The target is a C_GCAxxG_C_C family probable redox protein from Rhodocyclales, possibly one domain of the full protein.

Target sequence: MDRHIHSAQSKAEEAFDGGLYCAESVVRALVGTSADADLLTRAATGFCSGMARTCGPCGALSGGIIGIGHVLGRAHAGKPVAAAYGAVQELIGEFERIFGARDCNRLLGCDLGSPEGQTIFREQQLHRRCREITALAAELATTAIARHLQPAEPAGA
Starting binder sequence: SYTEEEYRDLVEKIARFYGVPVEAFPEDAKPPEGPVEVLFRGADYLVENGMSEEEAERLLRLLAEAFFGEEAAEEILAEYRERRR

The two are predicted to dock like this:
């Protein structure tokens, strides 16, 4: 199971190691071959660092939600949301089960918006934890998307 | 079996999951037993456009496992590898 989404995890790691932040890296991993990849990556920037260092939800989780929307979302009123919501609920549920929290400051143990938090981030090399979270979030989102691609059992004959 | 609209929606989502233009998939009538041919075509398109065979097969396995379960996915992957020869 884990080995079957290996490429999403590796792509997120490469993007993160190349200098993109958590939300951007997950988005690049999930949509990087799409014509919309640059647009969606730009849309992800403000979600990085717990919503721009405001102790919001982890950027990696937010990037997964954007990637889910790319595949399962809607662009028009009246279209259903159940598949996208189901995938997001699965992603968040698995993320919280594994990491115990969803907010940036709780995951890292520091507030990235404060000078003290930036010092802790550097001194404890918390970019390594962000890298791990980023890679796993890409994996979890890929799995959630795949599981929600099919509609509920189709009407049979 | 899928209605025609349900199948078209499924194909569009599979295309977005792979990162492949929906136009790469045929507009033919839906297959009788589900989307296996669409899964194969998406993987082929990715290889034809520069993705390694190993990486394309990993995406195919993920979809096949999600759609049909792990045992069926092994059979589907074996069939895909055979067709590539």
């Amino acid at each position: 199971m884990d080995r079957h989404i290996h490429s999403a995890q590796s792509k997120a790691e490469e993007a993160f190691d190349g200098g993109l932040y958590c939300a951007e890296s997950v988005v690049r991993a999930l949509v990087g071959t799409s014509a919309d990849a640059d647009l969606l990556t730009r849309a992800a920037t403000g979600f990085c660092s717990g919503m721009a260092r405001t102790c919001g939800p982890c950027g990696a989780l937010s990037g997964g939600i954007i990637g889910i929307g790319h595949v399962l979302g809607r662009a028009h009123a009246g279209k259903p949301v159940a598949a996208a919501y189901g995938a997001v609920q699965e992603l968040i549920g698995e993320f919280e089960r594994i990491f115990g929290a969803r907010d940036c400051n709780r995951l890292l143990g520091c507030d990235l918006g404060s000078p003290e938090g930036q010092t802790i981030f550097r001194e404890q090399q918390l970019h390594r934890r962000c890298r791990e979270i980023t890679a796993l979030a890409a994996e979890l989102a890929t799995t959630a998307i795949a599981r929600h691609l099919q509609p509920a059992e189709p009407a049979g004959a | 079996s899928y209605t025609e609209e349900e199948y078209r929606d499924l194909v569009e989502k599979i295309a977005r999951f792979y990162g492949v233009p929906v136009e790469a998939f045929p507009e033919d009538a839906k297959p009788p037993e589900g989307p296996v041919e669409v899964l194969f075509r998406g993987a082929d398109y990715l290889v034809e456009n520069g993705m390694s065979e190993e990486e394309a097969e990993r995406l195919l396995r993920l979809l096949a496992e999600a759609f049909f379960g792990e045992e069926a996915a092994e059979e589907i992957l074996a069939e895909y590898r055979e067709r590539r020869r």

The structures and the outcomes below are all computed, not measured: each verdict on binding rests on how a structure prediction model scored the interface, and whether any of these designs really binds is unknown.

## Step 1: Ser1 and Phe17

Q: Is the binder predicted to bind the target better with methionine in place of Ser1 and leucine in place of Phe17?

A: No, far worse by prediction, so the best design so far remains the starting one. There, Phe17 on the binder's first helix lies against the target's Thr142, Ile145, Ala146 and Leu149, while Ser1, in a loop, only grazes Ala155. The variant gives no reliable pose, so its new contacts can't be read. Leucine is smaller than phenylalanine and not aromatic, which may leave that patch poorly filled, but the two mutations are not separated.

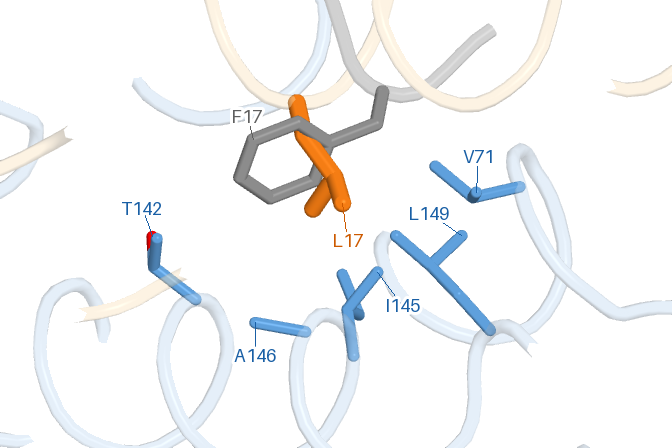
Leucine in place of the binder's Phe17 (old side chain gray, new one orange), near the target's Val71, Thr142, Ile145, Ala146 and Leu149 (blue). The close-ups each come from a single predicted structure, whose polar contacts are dashed; the discussion ignores those that don't recur across predictions.

## Step 2: Glu55 and Glu65

Q: Evaluate methionine in place of Glu55 together with proline in place of Glu65: predicted to be a better binder, a worse binder, or equivalent?

A: A much worse binder, by prediction; neither mutation is kept. Both residues sit on the third helix. Glu55 rests on the target's Ser7, and Glu65 has no lasting contact with the target. The model is unsure how the variant docks. Proline fits badly inside a helix, so it may disturb the helix that carries several contacts, though the pair can't be untangled here.

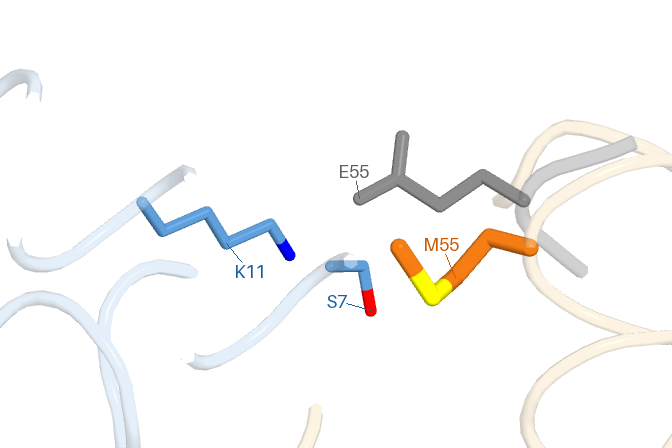
Methionine in place of the binder's Glu55, laid onto the earlier design's pose, with the target's Ser7 and Lys11.

## Step 3: Phe17 and Leu62

Q: Pick the right word for the predicted binding of the variant with isoleucine in place of Phe17 and phenylalanine in place of Leu62: stronger or weaker?

A: Weaker, and by a large margin in the prediction. The starting design stays in front. Phe17 is the first-helix residue covering Thr142, Ile145, Ala146 and Leu149 of the target; Leu62, on the third helix, makes only slight contact with Thr142 and Ala146. No trustworthy pose comes back for the variant. Isoleucine, like leucine, lacks the aromatic ring, which may matter, but the larger side chain at 62 could also be to blame.

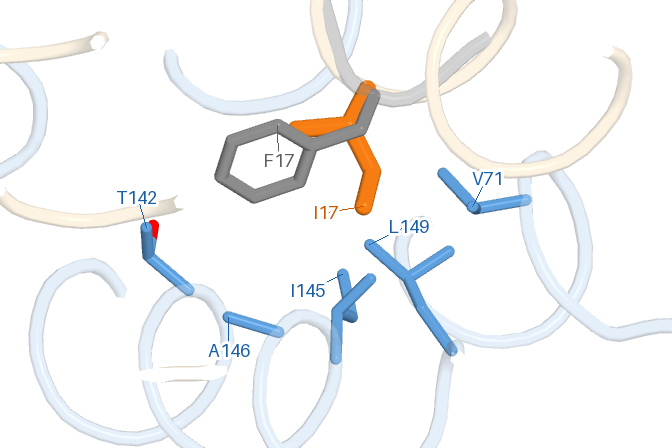
Isoleucine in place of the binder's Phe17, laid onto the earlier design's pose, with the target's Val71, Thr142, Ile145, Ala146 and Leu149.

## Step 4: Ala66 and Phe67

Q: What is the predicted verdict on valine in place of Ala66 with glutamine in place of Phe67?

A: Detrimental, according to the prediction, and the best design so far is unchanged. These neighbors lie on the third helix: Ala66 just brushes the target's Ala146 and Arg147, while Phe67 packs against Leu149 and Gln150. The variant's placement is too uncertain to show what replaces those contacts. Glutamine is polar and probably a poorer partner for Leu149 than phenylalanine, but valine changes at the same time.

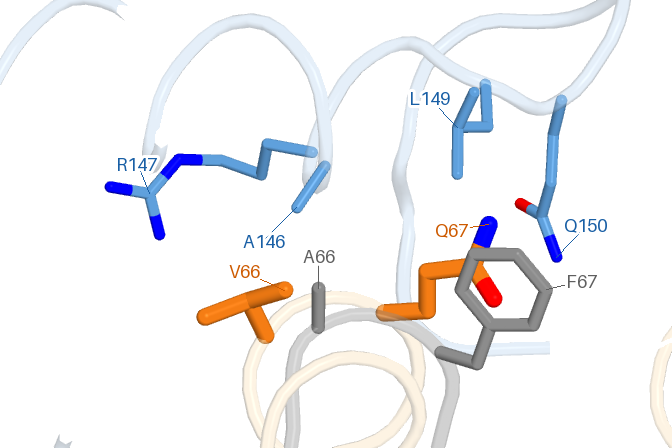
Glutamine in place of the binder's Phe67 and valine in place of Ala66, near the target's Ala146, Arg147, Leu149 and Gln150.

## Step 5: Lys13 and Phe17

Q: Tell me whether glutamate in place of Lys13 and tyrosine in place of Phe17 are predicted to affect how the binder binds the target.

A: They seem to: predicted binding weakens greatly, and both mutations are dropped. Both residues are on the first helix. Lys13 lies along the target's Leu149, and Phe17 covers Leu149 as well as Thr142, Ile145 and Ala146. Again the model commits to no clear pose. Tyrosine keeps the ring but adds a polar hydroxyl, which may suit this largely nonpolar patch less well; the charge reversal at 13 may contribute too.

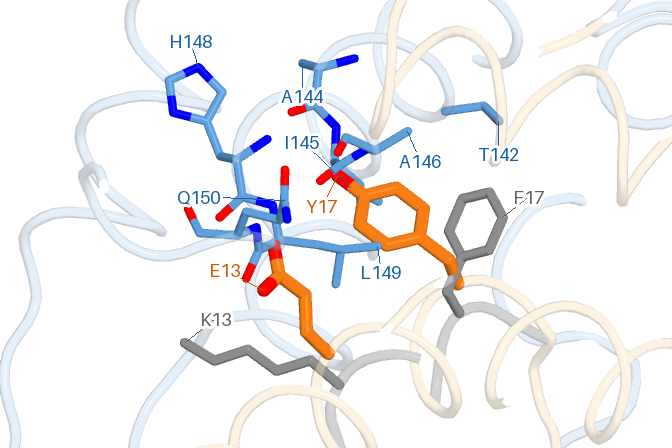
Tyrosine in place of the binder's Phe17 and glutamate in place of Lys13, laid onto the earlier design's pose, with target residues including Thr142, Ile145, Ala146, Leu149 and Gln150.

## Step 6: Lys13, Met51 and Arg61

Q: Claim: the variant with methionine in place of Lys13, lysine in place of Met51 and tyrosine in place of Arg61 is predicted to bind better than the best design so far. Agree or disagree?

A: Disagree; the prediction puts it about equal, so the starting design is kept. On the first helix, Met13 still packs on the target's Leu149 and adds Leu72, consistent with a long, flexible side chain being enough there. In its loop, Lys51 merely grazes Thr33, and position 61 on the third helix has no steady target contact before or after. Elsewhere, the binder's Glu5 gains a salt bridge with Lys79, and Arg16 a hydrogen bond to the backbone of Val71, without a predicted net gain.

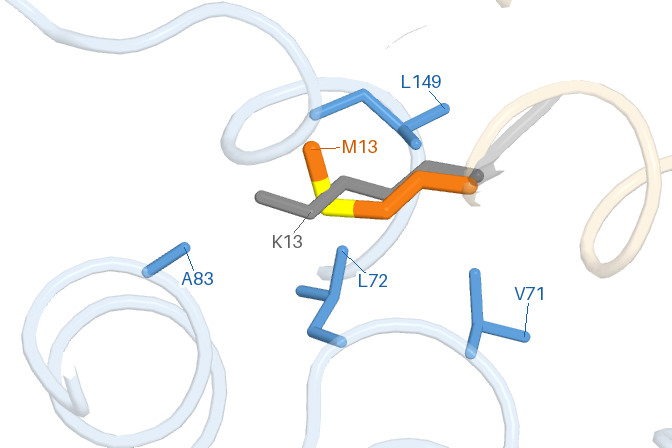
Methionine in place of the binder's Lys13, near the target's Val71, Leu72, Ala83 and Leu149.

## Step 7: Arg16

Q: Is the binder predicted to bind the target better with tyrosine in place of Arg16?

A: No, far worse in the prediction, and the arginine stays. From the first helix, Arg16 hydrogen-bonds to the backbone of the target's His70 and packs on His70 and Val71. With tyrosine, no dependable pose emerges. This is a single mutation, so the predicted loss belongs to it; tyrosine lacks arginine's positive charge and long, flexible reach, a likely reason.

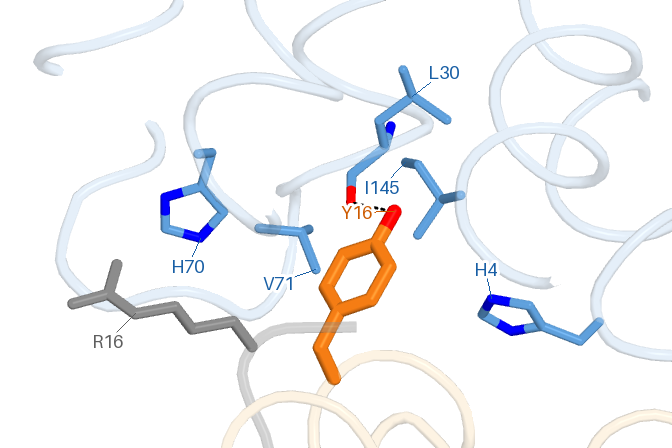
Tyrosine in place of the binder's Arg16, with the target's His4, Leu30, His70, Val71 and Ile145.

## Step 8: Tyr2, Leu62 and Leu63

Q: Evaluate phenylalanine in place of Tyr2, lysine in place of Leu62 and phenylalanine in place of Leu63: predicted to be a better binder, a worse binder, or equivalent?

A: A far worse binder, by prediction, so all three mutations are left behind. Tyr2, in a loop near the start of the chain, hydrogen-bonds to the target's Gln150. On the third helix, Leu62 lightly touches Thr142 and Ala146, and Leu63 packs on Ala146. The variant's pose is not resolved with confidence. Phe2 has no hydroxyl with which to keep that hydrogen bond, and Lys62 brings charge beside Ala146; either could hurt, and nothing here separates them.

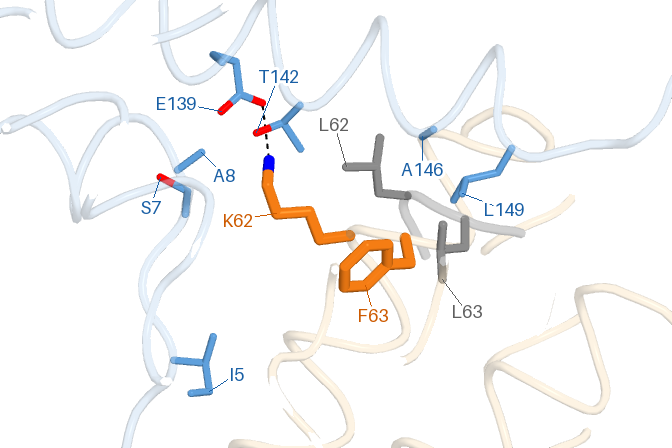
Lysine in place of the binder's Leu62 and phenylalanine in place of Leu63, with target residues including Ile5, Ala8, Thr142, Ala146 and Leu149.

## Step 9: Glu54

Q: Pick the right word for the predicted binding of the variant with arginine in place of Glu54: stronger or weaker?

A: Stronger, by prediction, and Arg54 is carried forward in a new best design so far. The position is on the third helix, yet neither the old glutamate nor the new arginine holds a steady contact with the target. The charge is reversed, but the contacts do not explain the gain.

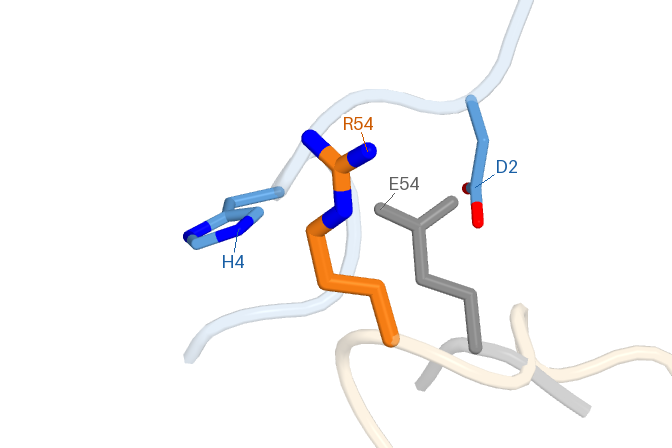
Arginine in place of the binder's Glu54, with the target's Asp2 and His4.

## Step 10: Arg16

Q: What is the predicted verdict on serine in place of Arg16?

A: Strongly detrimental, in the model's estimate; the best design so far keeps Arg16. That first-helix arginine hydrogen-bonds to the backbone of the target's His70 and lies against His70 and Val71. The serine variant has no well-defined pose. Serine is short and uncharged, so it probably cannot span the same distance. Like tyrosine before it, it gives up arginine's charge and reach.

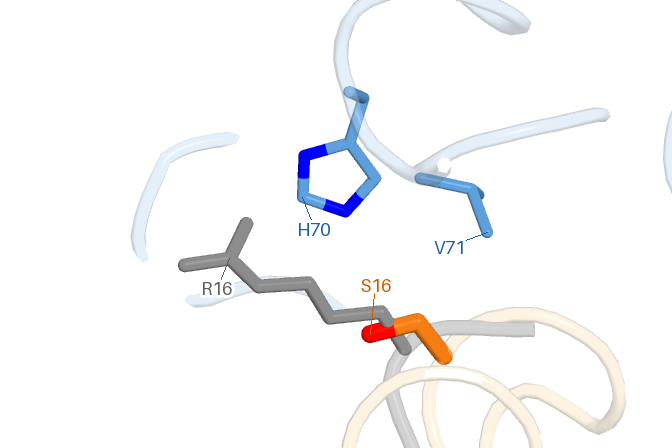
Serine in place of the binder's Arg16, with the target's His70 and Val71.

## Step 11: Met51 and Phe67

Q: Tell me whether phenylalanine in place of Met51 and leucine in place of Phe67 are predicted to affect how the binder binds the target.

A: They seem to: predicted binding weakens, and the design with Arg54 remains the best so far. Loop residue 51 swaps a faint touch on the target's His6 for equally faint ones on Ser7 and Lys11. On the third helix, Leu67 still packs on Gln150 but no longer on Leu149. The whole pose shifts: Phe17 also loses Leu149, and Lys13 moves from Leu149 to Leu72. The smaller Leu67 may cover less of the surface, but the shift could equally come from Phe51.

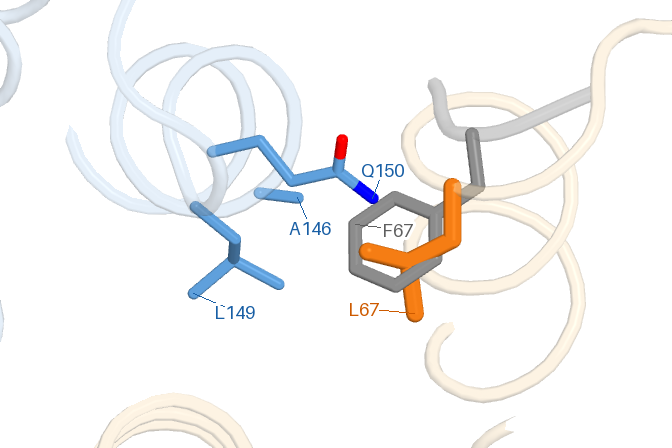
Leucine in place of the binder's Phe67, with the target's Ala146, Leu149 and Gln150.

## Step 12: Glu6, Phe40 and Arg54

Q: Claim: the variant with glutamine in place of Glu6, leucine in place of Phe40 and glutamate in place of Arg54 is predicted to bind better than the best design so far. Agree or disagree?

A: Agree, it is predicted to bind better, and all three mutations are carried forward. Position 54 thus returns to its original glutamate. Residues 6, 40 and 54 lie on the first, second and third helices, and none has a steady target contact before or after. The contacts therefore offer no explanation, and no single mutation can take the credit.

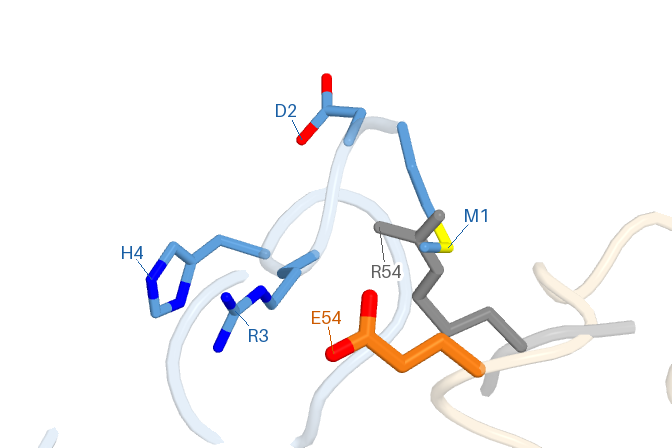
Glutamate in place of the binder's Arg54, with the target's Met1, Asp2, Arg3 and His4.

## Step 13: Glu55 and Arg58

Q: Is the binder predicted to bind the target better with phenylalanine in place of Glu55 and tyrosine in place of Arg58?

A: Yes, better by prediction, and both mutations join the best design so far. On the third helix, Glu55 packs on the target's His6 and Ser7; Phe55 keeps both and adds Ile5 and Lys11. Arg58 forms a salt bridge with Glu139, whereas Tyr58 hydrogen-bonds to Glu139 and to the backbone of Ala8, and packs on Ser7, Ala8, Glu139 and Thr142. Ser52 also gains a hydrogen bond to the backbone of Ile5, Leu62 packs on Thr142, and Ala66 on Ala146. Two aromatic rings plausibly cover more of this surface, though their shares can't be divided.

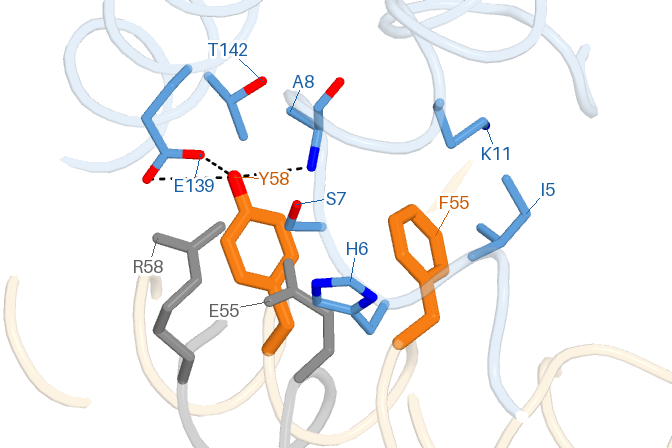
Phenylalanine in place of the binder's Glu55 and tyrosine in place of Arg58, with the target's Ile5, His6, Ser7, Ala8, Lys11, Glu139 and Thr142.

## Step 14: Glu54, Phe55 and Tyr58

Q: Evaluate aspartate in place of Glu54, leucine in place of Phe55 and phenylalanine in place of Tyr58: predicted to be a better binder, a worse binder, or equivalent?

A: A far worse binder, the prediction says, and none of the three is kept. All sit on the third helix. Asp54 loses Glu54's contact with the target's His6. Leu55 holds only His6, where Phe55 also reached Ile5, Ser7 and Lys11. Phe58 keeps no steady contact, so the hydrogen bonds to Glu139 and the Ala8 backbone disappear. Without a hydroxyl, Phe58 cannot make them, a likely part of the loss, but three mutations share the result.

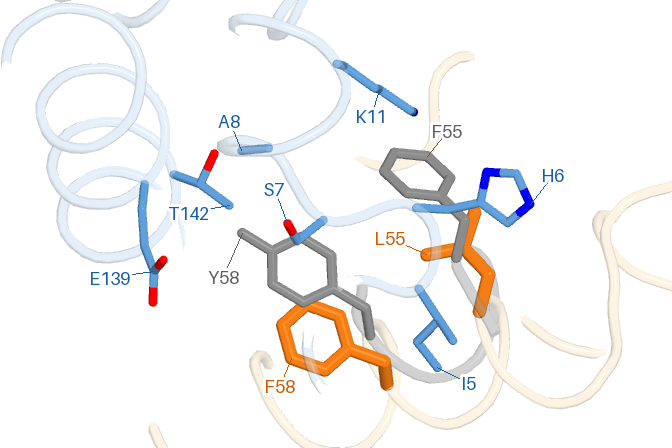
Phenylalanine in place of the binder's Tyr58 and leucine in place of Phe55, with the target's Ile5, His6, Ser7, Ala8, Lys11, Glu139 and Thr142.

## Step 15: Asp9 and Phe55

Q: Pick the right word for the predicted binding of the variant with glutamate in place of Asp9 and aspartate in place of Phe55: stronger or weaker?

A: Weaker, by prediction, so Asp9 and Phe55 stay. On the first helix, Glu9 gains a salt bridge with the target's Lys79, as does Glu5. On the third, Asp55 touches only Ser7, losing Ile5, His6 and Lys11. Ser52 loses its hydrogen bond to the Ile5 backbone, and Tyr58 its packing on Ser7 and Ala8. A small, charged side chain is probably a poor substitute for a ring beside Ile5, and the new salt bridges do not make up for it in the prediction.

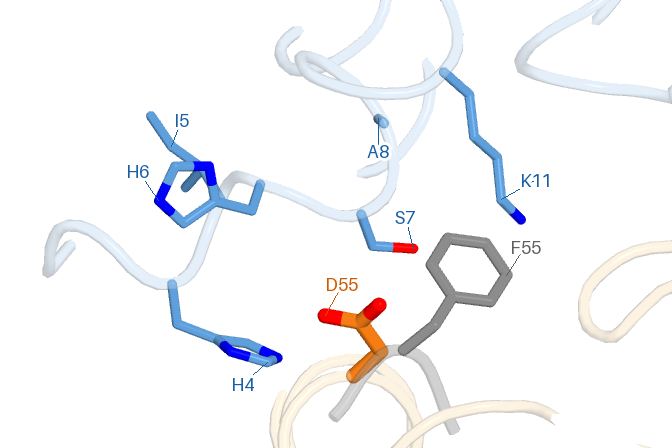
Aspartate in place of the binder's Phe55, with the target's His4, Ile5, His6, Ser7, Ala8 and Lys11.

## Step 16: Ala66

Q: What is the predicted verdict on valine in place of Ala66?

A: Neutral, in the prediction, and the best design so far keeps its alanine. Either residue, on the third helix, packs on the target's Ala146 and Arg147. Around it, Met51 gains Thr33 and Leu62 gains Ala146, while Lys13 loses Leu149. Both side chains are small and nonpolar, which may be why the exchange is tolerated.

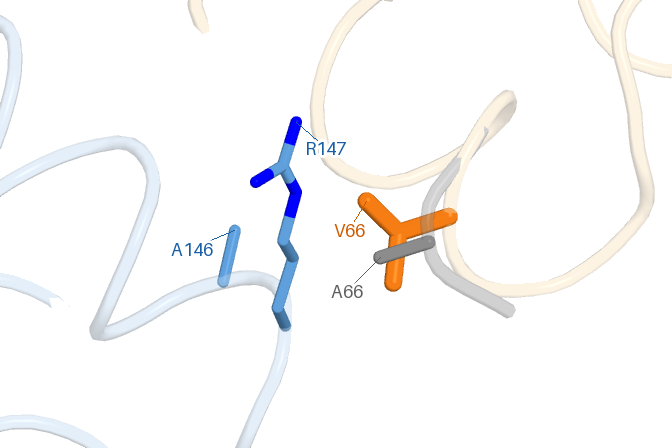
Valine in place of the binder's Ala66, with the target's Ala146 and Arg147.

## Step 17: Asp9 and Phe67

Q: Tell me whether glutamate in place of Asp9 and leucine in place of Phe67 are predicted to affect how the binder binds the target.

A: They don't appear to: predicted binding is about the same, and neither is adopted. Glu9, on the first helix, only skims the target's Lys79. On the third helix, Leu67 packs on Gln150 and its backbone hydrogen-bonds there, but Leu149 is lost. Gln6 gains Pro151, while Phe17 loses Leu149, Leu62 loses Thr142 and Leu63 loses Ala146. Leucine is still nonpolar, which may help it stand in for phenylalanine here.

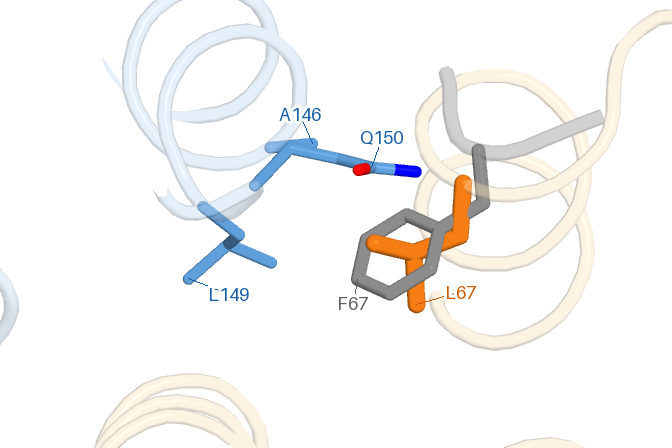
Leucine in place of the binder's Phe67, with the target's Ala146, Leu149 and Gln150.

## Step 18: Glu54, Tyr58 and Ala66

Q: Claim: the variant with arginine in place of Glu54, arginine in place of Tyr58 and serine in place of Ala66 is predicted to bind better than the best design so far. Agree or disagree?

A: Disagree; it is predicted to bind far worse, and all three mutations are rejected. On the third helix, Arg54 barely meets the target's His6. Arg58 makes a salt bridge with Glu139 and a hydrogen bond to Thr143, but gives up Tyr58's packing on Ser7, Ala8 and Thr142. Ser66 hydrogen-bonds to the backbone of Ala146 in place of packing there. Phe55 also loses Ile5, and Arg16 its bond to the Val71 backbone. Losing the aromatic ring at 58 may weigh most, but the mutations are not separated.

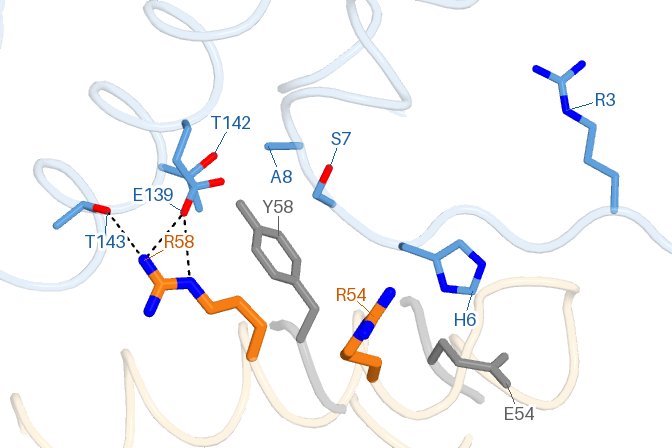
Arginine in place of the binder's Tyr58 and arginine in place of Glu54, with target residues including His6, Ser7, Ala8, Glu139, Thr142 and Thr143.

## The final design

The best design overall is the one reached at step 13. It differs from the start by Gln6, Leu40, Phe55 and Tyr58, and is predicted to bind far better.

Final binder sequence: SYTEEQYRDLVEKIARFYGVPVEAFPEDAKPPEGPVEVLLRGADYLVENGMSEEFAEYLLRLLAEAFFGEEAAEEILAEYRERRR

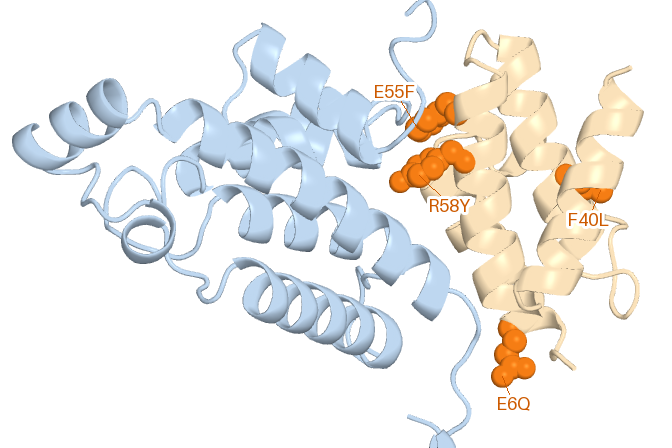
The whole final complex, with the target pale blue, the binder pale orange, and the side chains that differ from the start as orange spheres.

## What this target wants from a binder

The predictions favor two binder helices working together. On the first, position 16 has the clearest lesson: arginine, with its charge and reach, suits the His70 and Val71 region, and both single replacements are predicted to be far worse. Position 17 favors phenylalanine against Thr142, Ile145, Ala146 and Leu149; leucine, isoleucine and tyrosine all come with large predicted losses, though always beside another mutation. Position 13 seems to accept a long side chain, lysine or methionine, near Leu72 and Leu149; glutamate is doubtful, having been tried only alongside a change at 17.

On the third helix, position 55 favors phenylalanine over Ile5, His6, Ser7 and Lys11, and aspartate looks like a poor choice. Position 58 favors tyrosine, which combines a ring for packing with a hydroxyl for hydrogen bonding near Ala8 and Glu139; phenylalanine and arginine each fall in groups that fare far worse. Position 66 takes a small nonpolar residue, alanine or valine. Position 67 wants a nonpolar one against Leu149 and Gln150: phenylalanine is the safest, leucine gives mixed results, and glutamine appears in a weaker pair.

The predictions advise against placing proline within the third helix or charge at position 62, though neither was tested alone. New salt bridges to Lys79 are no substitute for good packing. Finally, the gains at steps 9 and 12 come from positions without steady target contacts, a reminder that the visible interface does not explain everything.